Scientist: A methionine, with its flexible, greasy side chain, sits midway along a strand at this site. The target is immunity protein 74 of a polymorphic toxin system from Pseudomonadota, possibly just one domain of it.

The target sequence is MTYTVLMVSRGEIVLSDGKRTVRAPGEALSSGVDNGPAFVVYVDSMKYVEPQGDGETIDNATREAVISAITDYFLSRRTTVDFES

The starting 79-residue minibinder is NLSPEQREEAERILVHASEAIKDLKRAGEDVEVNPEFLKELYREMKSMIAKGILAEIFKEYLKEFLANLTPDQRAYVEQ

A model of the two together, with the target as the first chain:
């Protein structure tokens, strides 16, 4: 499965593989243009989004795919992202 | 008649179009919709219309999609 980043806000990233949509909560970091990360994602709080999942926790395969897609997204924008539990 | 592969591709594109329209309606200074996703989605919807795959449905989605783009976003997706 391949997830695409659809939207980034100050408190979340939204992704989809064309079948399911995942909300990844986190925080935008104001020093992201320096050597520090632009965003931190709370990996244990990632969930499928309505109407398909009312806060349903994503499985490990989806978690890995989402982390990879988020990392690639920020890398393409010449920055990094941290993942926290 | 659509092949299973054509149906799967069309359904993926419709899900992406529905989500893009939803996100575009939320757009503001604190929300960034991925511009490369928007550009690829535009191309994909136009391709479905050109192939006659659910063309009337995709025409309606494309109309709604374009109606929610800023002028800068519209210029970018049409490059």
């Amino acid at each position: 499965m391949t997830y695409t980043v659809l939207m980034v806000s100050r408190g979340e990233i939204v992704l989809s593989d064309g079948k399911r949509t995942v909300r990844a909560p986190g925080e935008a970091l104001s020093s992201g243009v320096d050597n520090g990360p632009a965003f931190v994602v709370y990996v244990d709080s990632m969930k499928y989004v309505e109407p398909q999942g009312d806060g349903e926790t994503i499985d490990n395969a989806t978690r890995e795919a989402v982390i990879s897609a988020i990392t690639d997204y920020f890398l393409s924008r010449r920055t990094t992202v941290d993942f926290e539990s | 008649n659509l092949s299973p592969e054509q149906r799967e591709e069309a359904e993926r594109i419709l899900v992406h179009a529905s989500e893009a329209i939803k996100d575009l309606k939320r757009a503001g200074e604190d929300v960034e919709v991925n511009p490369e996703f928007l550009k690829e989605l535009y191309r994909e919807m136009k391709s479905m219309i050109a192939k006659g795959i659910l063309a009337e449905i995709f025409k309606e989605y494309l109309k709604e999609f374009l109606a929610n783009l800023t002028p800068d976003q519209r210029a970018y997706v049409e490059q």

Colleague: That is the target's Met7. The binder lays a short strand alongside that strand, and its first helix reaches the loop around target Gly18. All structures and binding effects here come from prediction, not laboratory measurement.

Scientist: What if binder His16 goes to Ser and Glu32 to Ile?

Colleague: That is expected to hurt. Helical His16 hydrogen-bonds to the backbone of target Gly18, while Glu32, on the strand, pairs with the backbone of target Val8 and forms a salt bridge with target Arg77. Serine is shorter and isoleucine uncharged, but the candidate has no reliable placement, so its contacts are unknown.

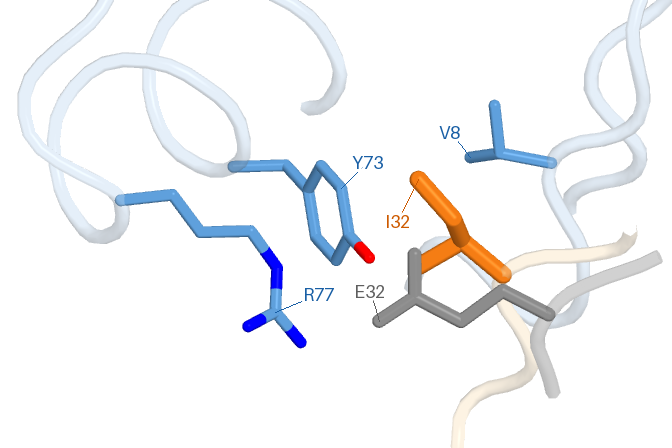
Binder Glu32 to Ile near target Val8, Tyr73 and Arg77, with the old side chain gray, the new one orange and target residues blue. Each close-up shows one of several predicted models, with close polar atoms joined by dashes; the text goes by what most predictions agree on, which may be fewer bonds.

Scientist: And Arg26 to Met with Val31 to Thr?

Colleague: Predicted binding is reduced, and the docking is uncertain. Methionine cannot keep the salt bridge from helical Arg26 to target Glu12, and threonine brings a hydroxyl to where Val31 meets target Met7. Either could matter.

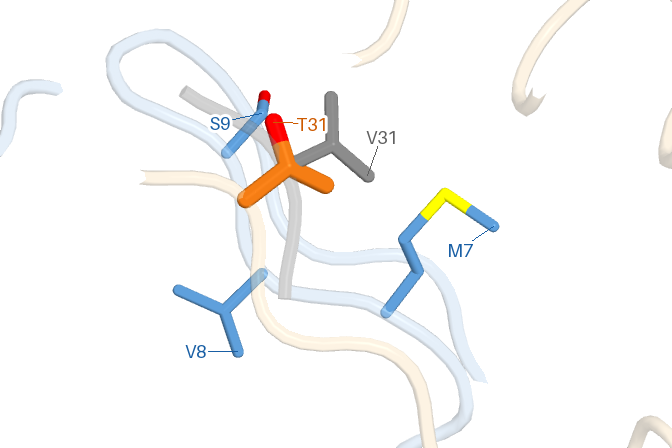
Binder Val31 to Thr beside target Met7, Val8 and Ser9.

Scientist: What about Asp23 to Leu and Asn34 to Tyr?

Colleague: They are predicted to destabilize the complex. Asp23, on the first helix, rests against target Met7. Asn34, just past the strand, hydrogen-bonds to the backbone of target Val5 and Leu6. Tyrosine may suit that spot poorly, though no dependable arrangement emerges to show it.

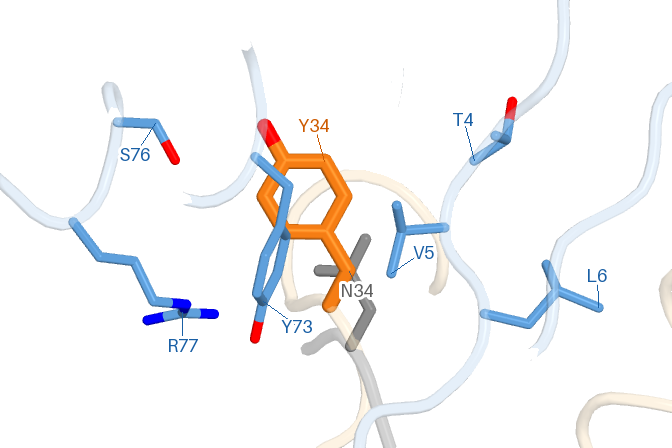
Binder Asn34 to Tyr near target Val5, Leu6 and Tyr73.

Scientist: How do Glu11 to Leu and Arg12 to Gln fare?

Colleague: They are expected to hurt. Both sit on the first helix, where Arg12 leans on target Gly18 and Glu11 only grazes it. The candidate's placement is doubtful, and those modest contacts don't explain why.

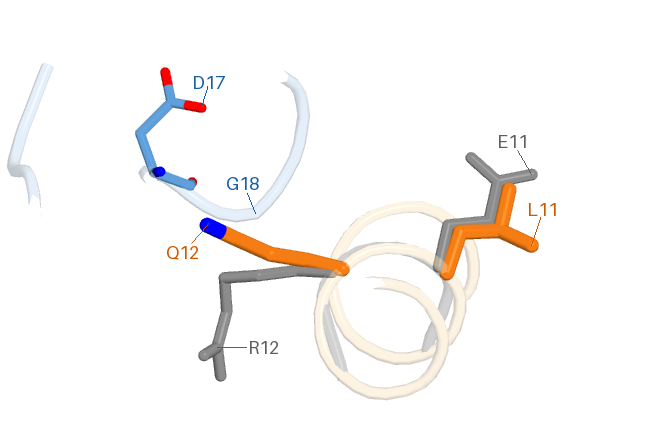
Binder Arg12 to Gln and Glu11 to Leu, laid onto the earlier pose, near target Asp17 and Gly18.

Scientist: Suppose Arg26 goes to Lys and Glu32 to Gln?

Colleague: Predicted binding is reduced, again without a trustworthy docking. Lysine keeps the charge facing target Glu12 but changes its geometry, and glutamine removes the charge facing target Arg77. Their effects cannot be separated. The starting sequence remains the working design.

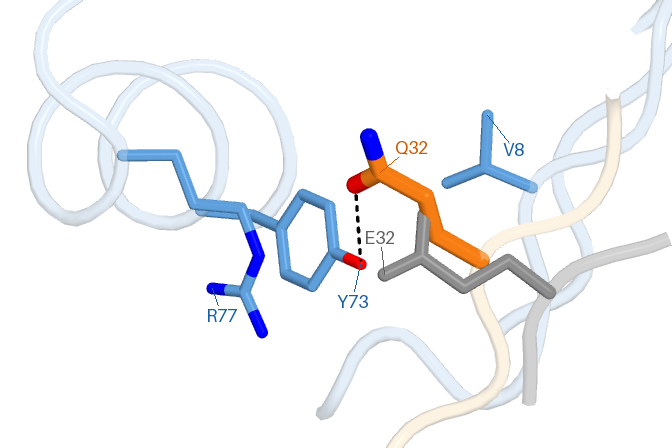
Binder Glu32 to Gln near target Val8, Tyr73 and Arg77.

Scientist: What happens with His16 to Tyr and Asp23 to Trp?

Colleague: Predicted binding is greatly improved, and this becomes the working design. The binder shifts. Tyr16 gives up target Gly18, hydrogen-bonds to target Ser16 and Thr21, and lies against Pro51, which binder Arg12 and Val15 now reach too. Where Asp23 met only Met7, Trp23 covers the target's Leu6, Met7 and Val14. A broad ring plausibly suits that hydrophobic patch better than a carboxylate, though the mutations share the credit.

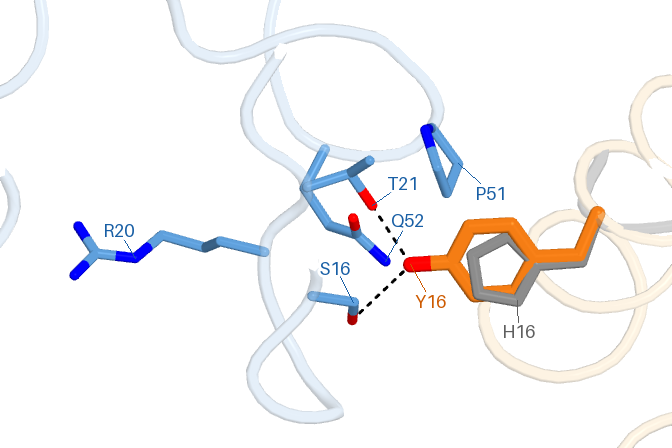
Binder His16 to Tyr, with the old binder laid onto the new pose, near target Ser16, Thr21 and Pro51.

Scientist: From there, Val33 to Met and Asn34 to Met?

Colleague: The pair is predicted to destabilize the complex severely, and its arrangement is unresolved. Val33, on the strand, only brushes target Leu6 and Met7. Methionine at 34 lacks the amide that can hydrogen-bond to the backbone of target Val5, which may be part of the cost.

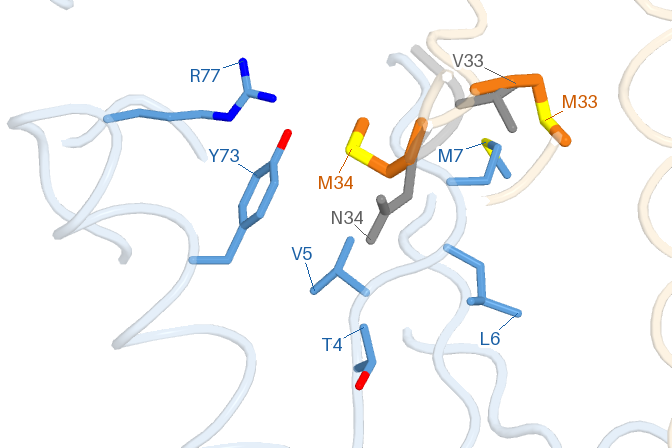
Binder Asn34 to Met and Val33 to Met near target Val5, Leu6 and Met7.

Scientist: How about Glu32 to Asp, Arg43 to Lys and Arg74 to Leu?

Colleague: Predicted binding is essentially unchanged, so the working design stays. The shorter Asp32 keeps the backbone pairing with target Val8 and trades the Arg77 salt bridge for a hydrogen bond to target Tyr73, suggesting that the bridge is replaceable. Binder positions 43 and 74, on other helices, make no lasting contact before or after.

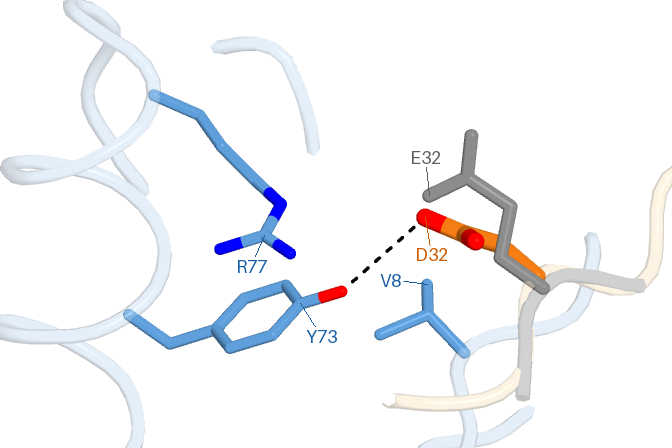
Binder Glu32 to Asp near target Val8, Tyr73 and Arg77.

Scientist: And Arg12 to Lys with Phe37 to His?

Colleague: They are expected to make little difference and are not kept. Lys12 exchanges contact with target Pro51 for a hydrogen bond to the Gly18 backbone. On the second helix, His37 sits against target Leu6 as phenylalanine does, so either ring seems to serve.

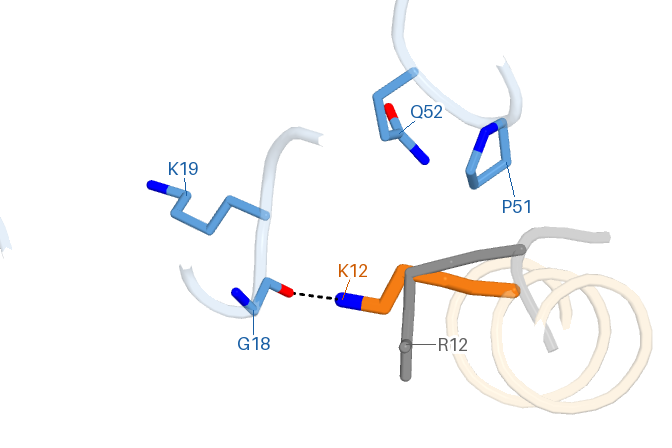
Binder Arg12 to Lys near target Gly18, Lys19 and Pro51.

Scientist: What do Tyr16 to Thr and Trp23 to Tyr do?

Colleague: They are expected to hurt. Tyr23 still reaches target Leu6, Met7 and Val14, but the short Thr16 loses the hydrogen bonds to target Ser16 and Thr21. The binder shifts, and its Arg12 and Val15 slip from target Pro51 back to Gly18. Losing that foothold is a plausible cause.

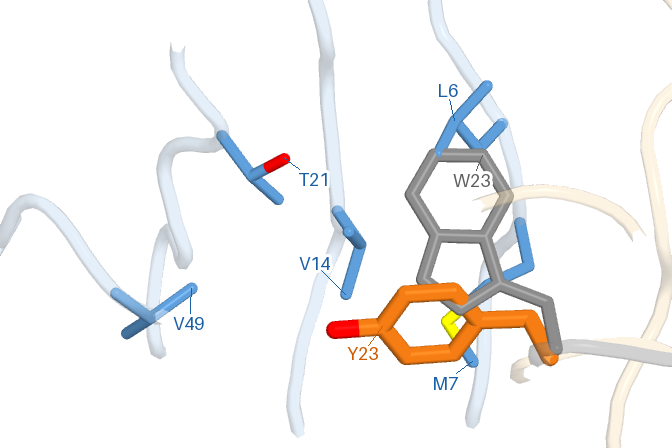
Binder Trp23 to Tyr, with the old binder laid onto the new pose, near target Leu6, Met7 and Val14.

Scientist: What about Val31 to Ala and Asn34 to Gln?

Colleague: These are predicted to stabilize the complex, and both enter the working design. Ala31 still touches target Met7. Gln34 keeps the backbone pairing with target Leu6 and, while losing the hydrogen bond to Val5, still lies against it and gains one to Tyr73. The longer amide may help, but it is not tested alone.

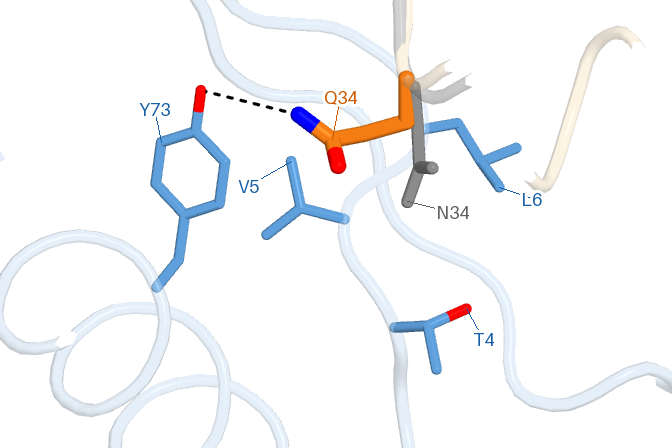
Binder Asn34 to Gln near target Val5, Leu6 and Tyr73.

Scientist: Suppose Tyr16 goes to His and Gln34 to Asn?

Colleague: Predicted binding is sharply reduced. His16 returns to target Gly18, abandoning Ser16, Thr21 and Pro51, and binder Val15 loses target Glu50 and Pro51. Asn34 regains its hydrogen bond to target Val5 but drops the one to Tyr73. The helix seems to lose its hold near the proline.

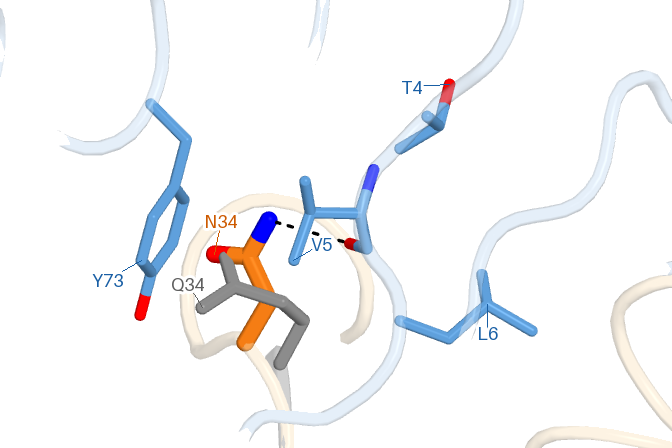
Binder Gln34 to Asn near target Thr4, Val5, Leu6 and Tyr73.

Scientist: And Val15 to Phe, together with Tyr16 to His and Gln34 to Asn?

Colleague: Predicted binding is improved over the working design, which this candidate replaces. Valine reaches target Glu50 and Pro51, whereas Phe15 also spreads over Thr21 and Val49. His16 now hydrogen-bonds to target Thr21, Arg12 to the Gly18 backbone, and Asn34 to the Val5 backbone. Only Phe15 distinguishes this from the previous candidate, so it earns the credit. Its ring probably supplies the anchor that Tyr16 otherwise provides.

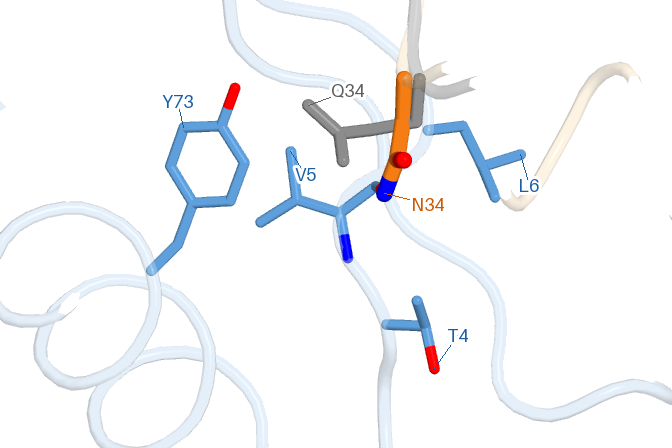
Binder Gln34 to Asn near target Thr4, Val5, Leu6 and Tyr73.

Scientist: How do Phe15 to Tyr and Glu32 to Tyr compare?

Colleague: They are expected to hurt. Tyr15 keeps target Val49, Glu50 and Pro51 but loses Thr21, perhaps because of its added hydroxyl. Tyr32 retains the pairing with target Val8 and rests on Tyr73, without the Arg77 salt bridge or the hydrogen bond that aspartate offers instead.

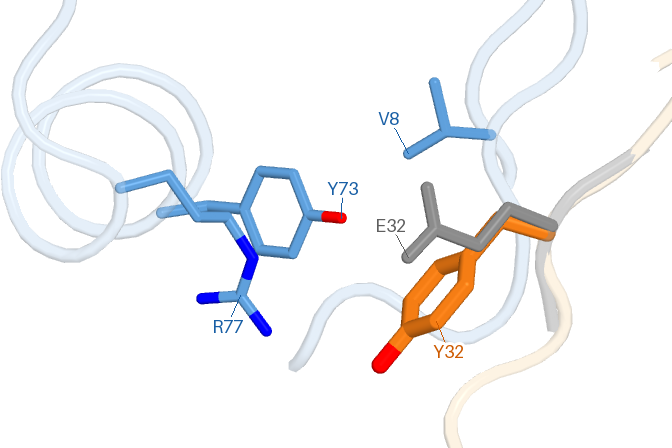
Binder Glu32 to Tyr near target Val8, Tyr73 and Arg77.

Scientist: What about Glu32 to Leu and Val33 to Glu?

Colleague: They are predicted to destabilize the complex substantially. Leu32 keeps only the backbone pairing with target Val8, and Glu33, still making scant contact, puts a charge near the target's hydrophobic Leu6 and Met7. The binder shifts, with Phe15 leaving target Val49 for the Gly18 loop and Arg12 losing its hold there. Changes on the strand apparently can unsettle the helix.

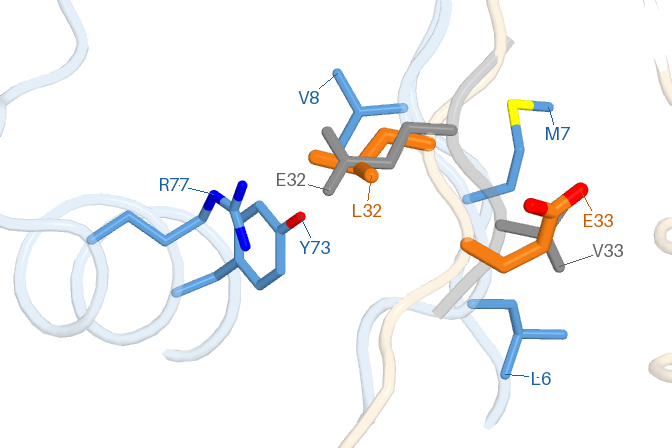
Binder Glu32 to Leu and Val33 to Glu near target Leu6, Met7, Val8 and Arg77.

Scientist: And Phe15 to Leu, Trp23 to Tyr and Glu32 to Tyr?

Colleague: Predicted binding is greatly reduced. Leu15 meets target Lys19 instead of the patch around Pro51, Tyr23 loses target Leu6, and Tyr32 forfeits the bridge to target Arg77. The losses may add up.

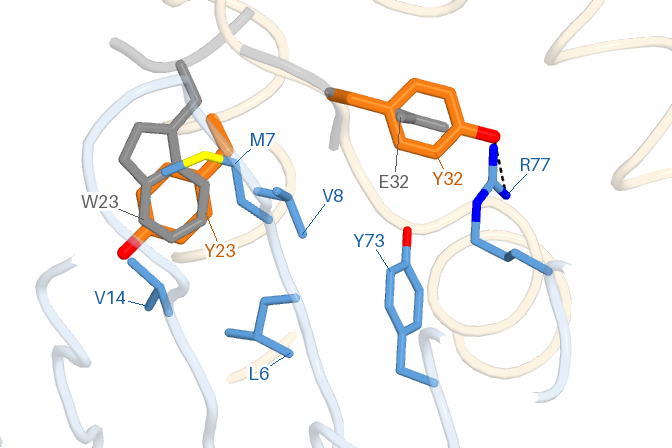
Binder Glu32 to Tyr and Trp23 to Tyr near target Leu6, Met7, Val14 and Arg77.

Scientist: What happens with Trp23 to Tyr and Asn34 to Trp?

Colleague: That is expected to hurt badly, and no credible placement emerges. A smaller ring replaces the one covering target Leu6, Met7 and Val14, and a bulky one replaces the amide beside target Val5. Either may be responsible.

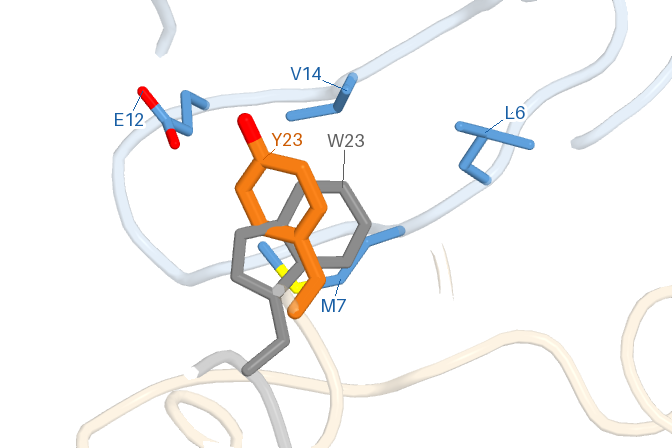
Binder Trp23 to Tyr near target Leu6, Met7 and Val14.

Scientist: Which design comes out best overall?

Colleague: The one carrying Val15 to Phe, Asp23 to Trp and Val31 to Ala. Its predicted binding is greatly improved over the start, and its interface is modelled with confidence.

Its sequence is NLSPEQREEAERILFHASEAIKWLKRAGEDAEVNPEFLKELYREMKSMIAKGILAEIFKEYLKEFLANLTPDQRAYVEQ

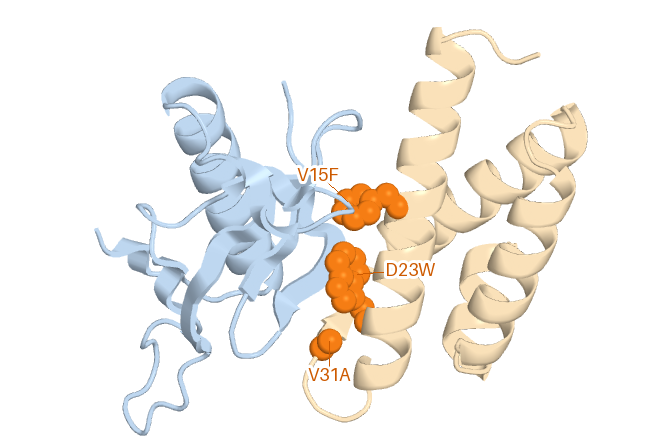
The final complex, with the target pale blue, the binder pale orange and side chains that differ from the start as orange spheres.

Scientist: So what does this target want from a binder?

Colleague: The predictions favor backbone pairing from binder positions 30, 32 and 34 to target Arg10, Val8 and Leu6, flanked by aromatic anchors on the helix. Trp23 covers the target's Leu6, Met7 and Val14, while Phe15 covers its Thr21, Val49, Glu50 and Pro51. With valine at 15, tyrosine at 16 appears to do similar work.

They also favor an acid at binder position 32, an amide at 34, a small nonpolar residue at 31, a ring at 37 and a long basic side chain at 12. Avoid shrinking the anchors, putting hydrophobic or aromatic residues at 32 or 34, or placing a charge at 33, bearing in mind that these cautions come from mutations made in combination.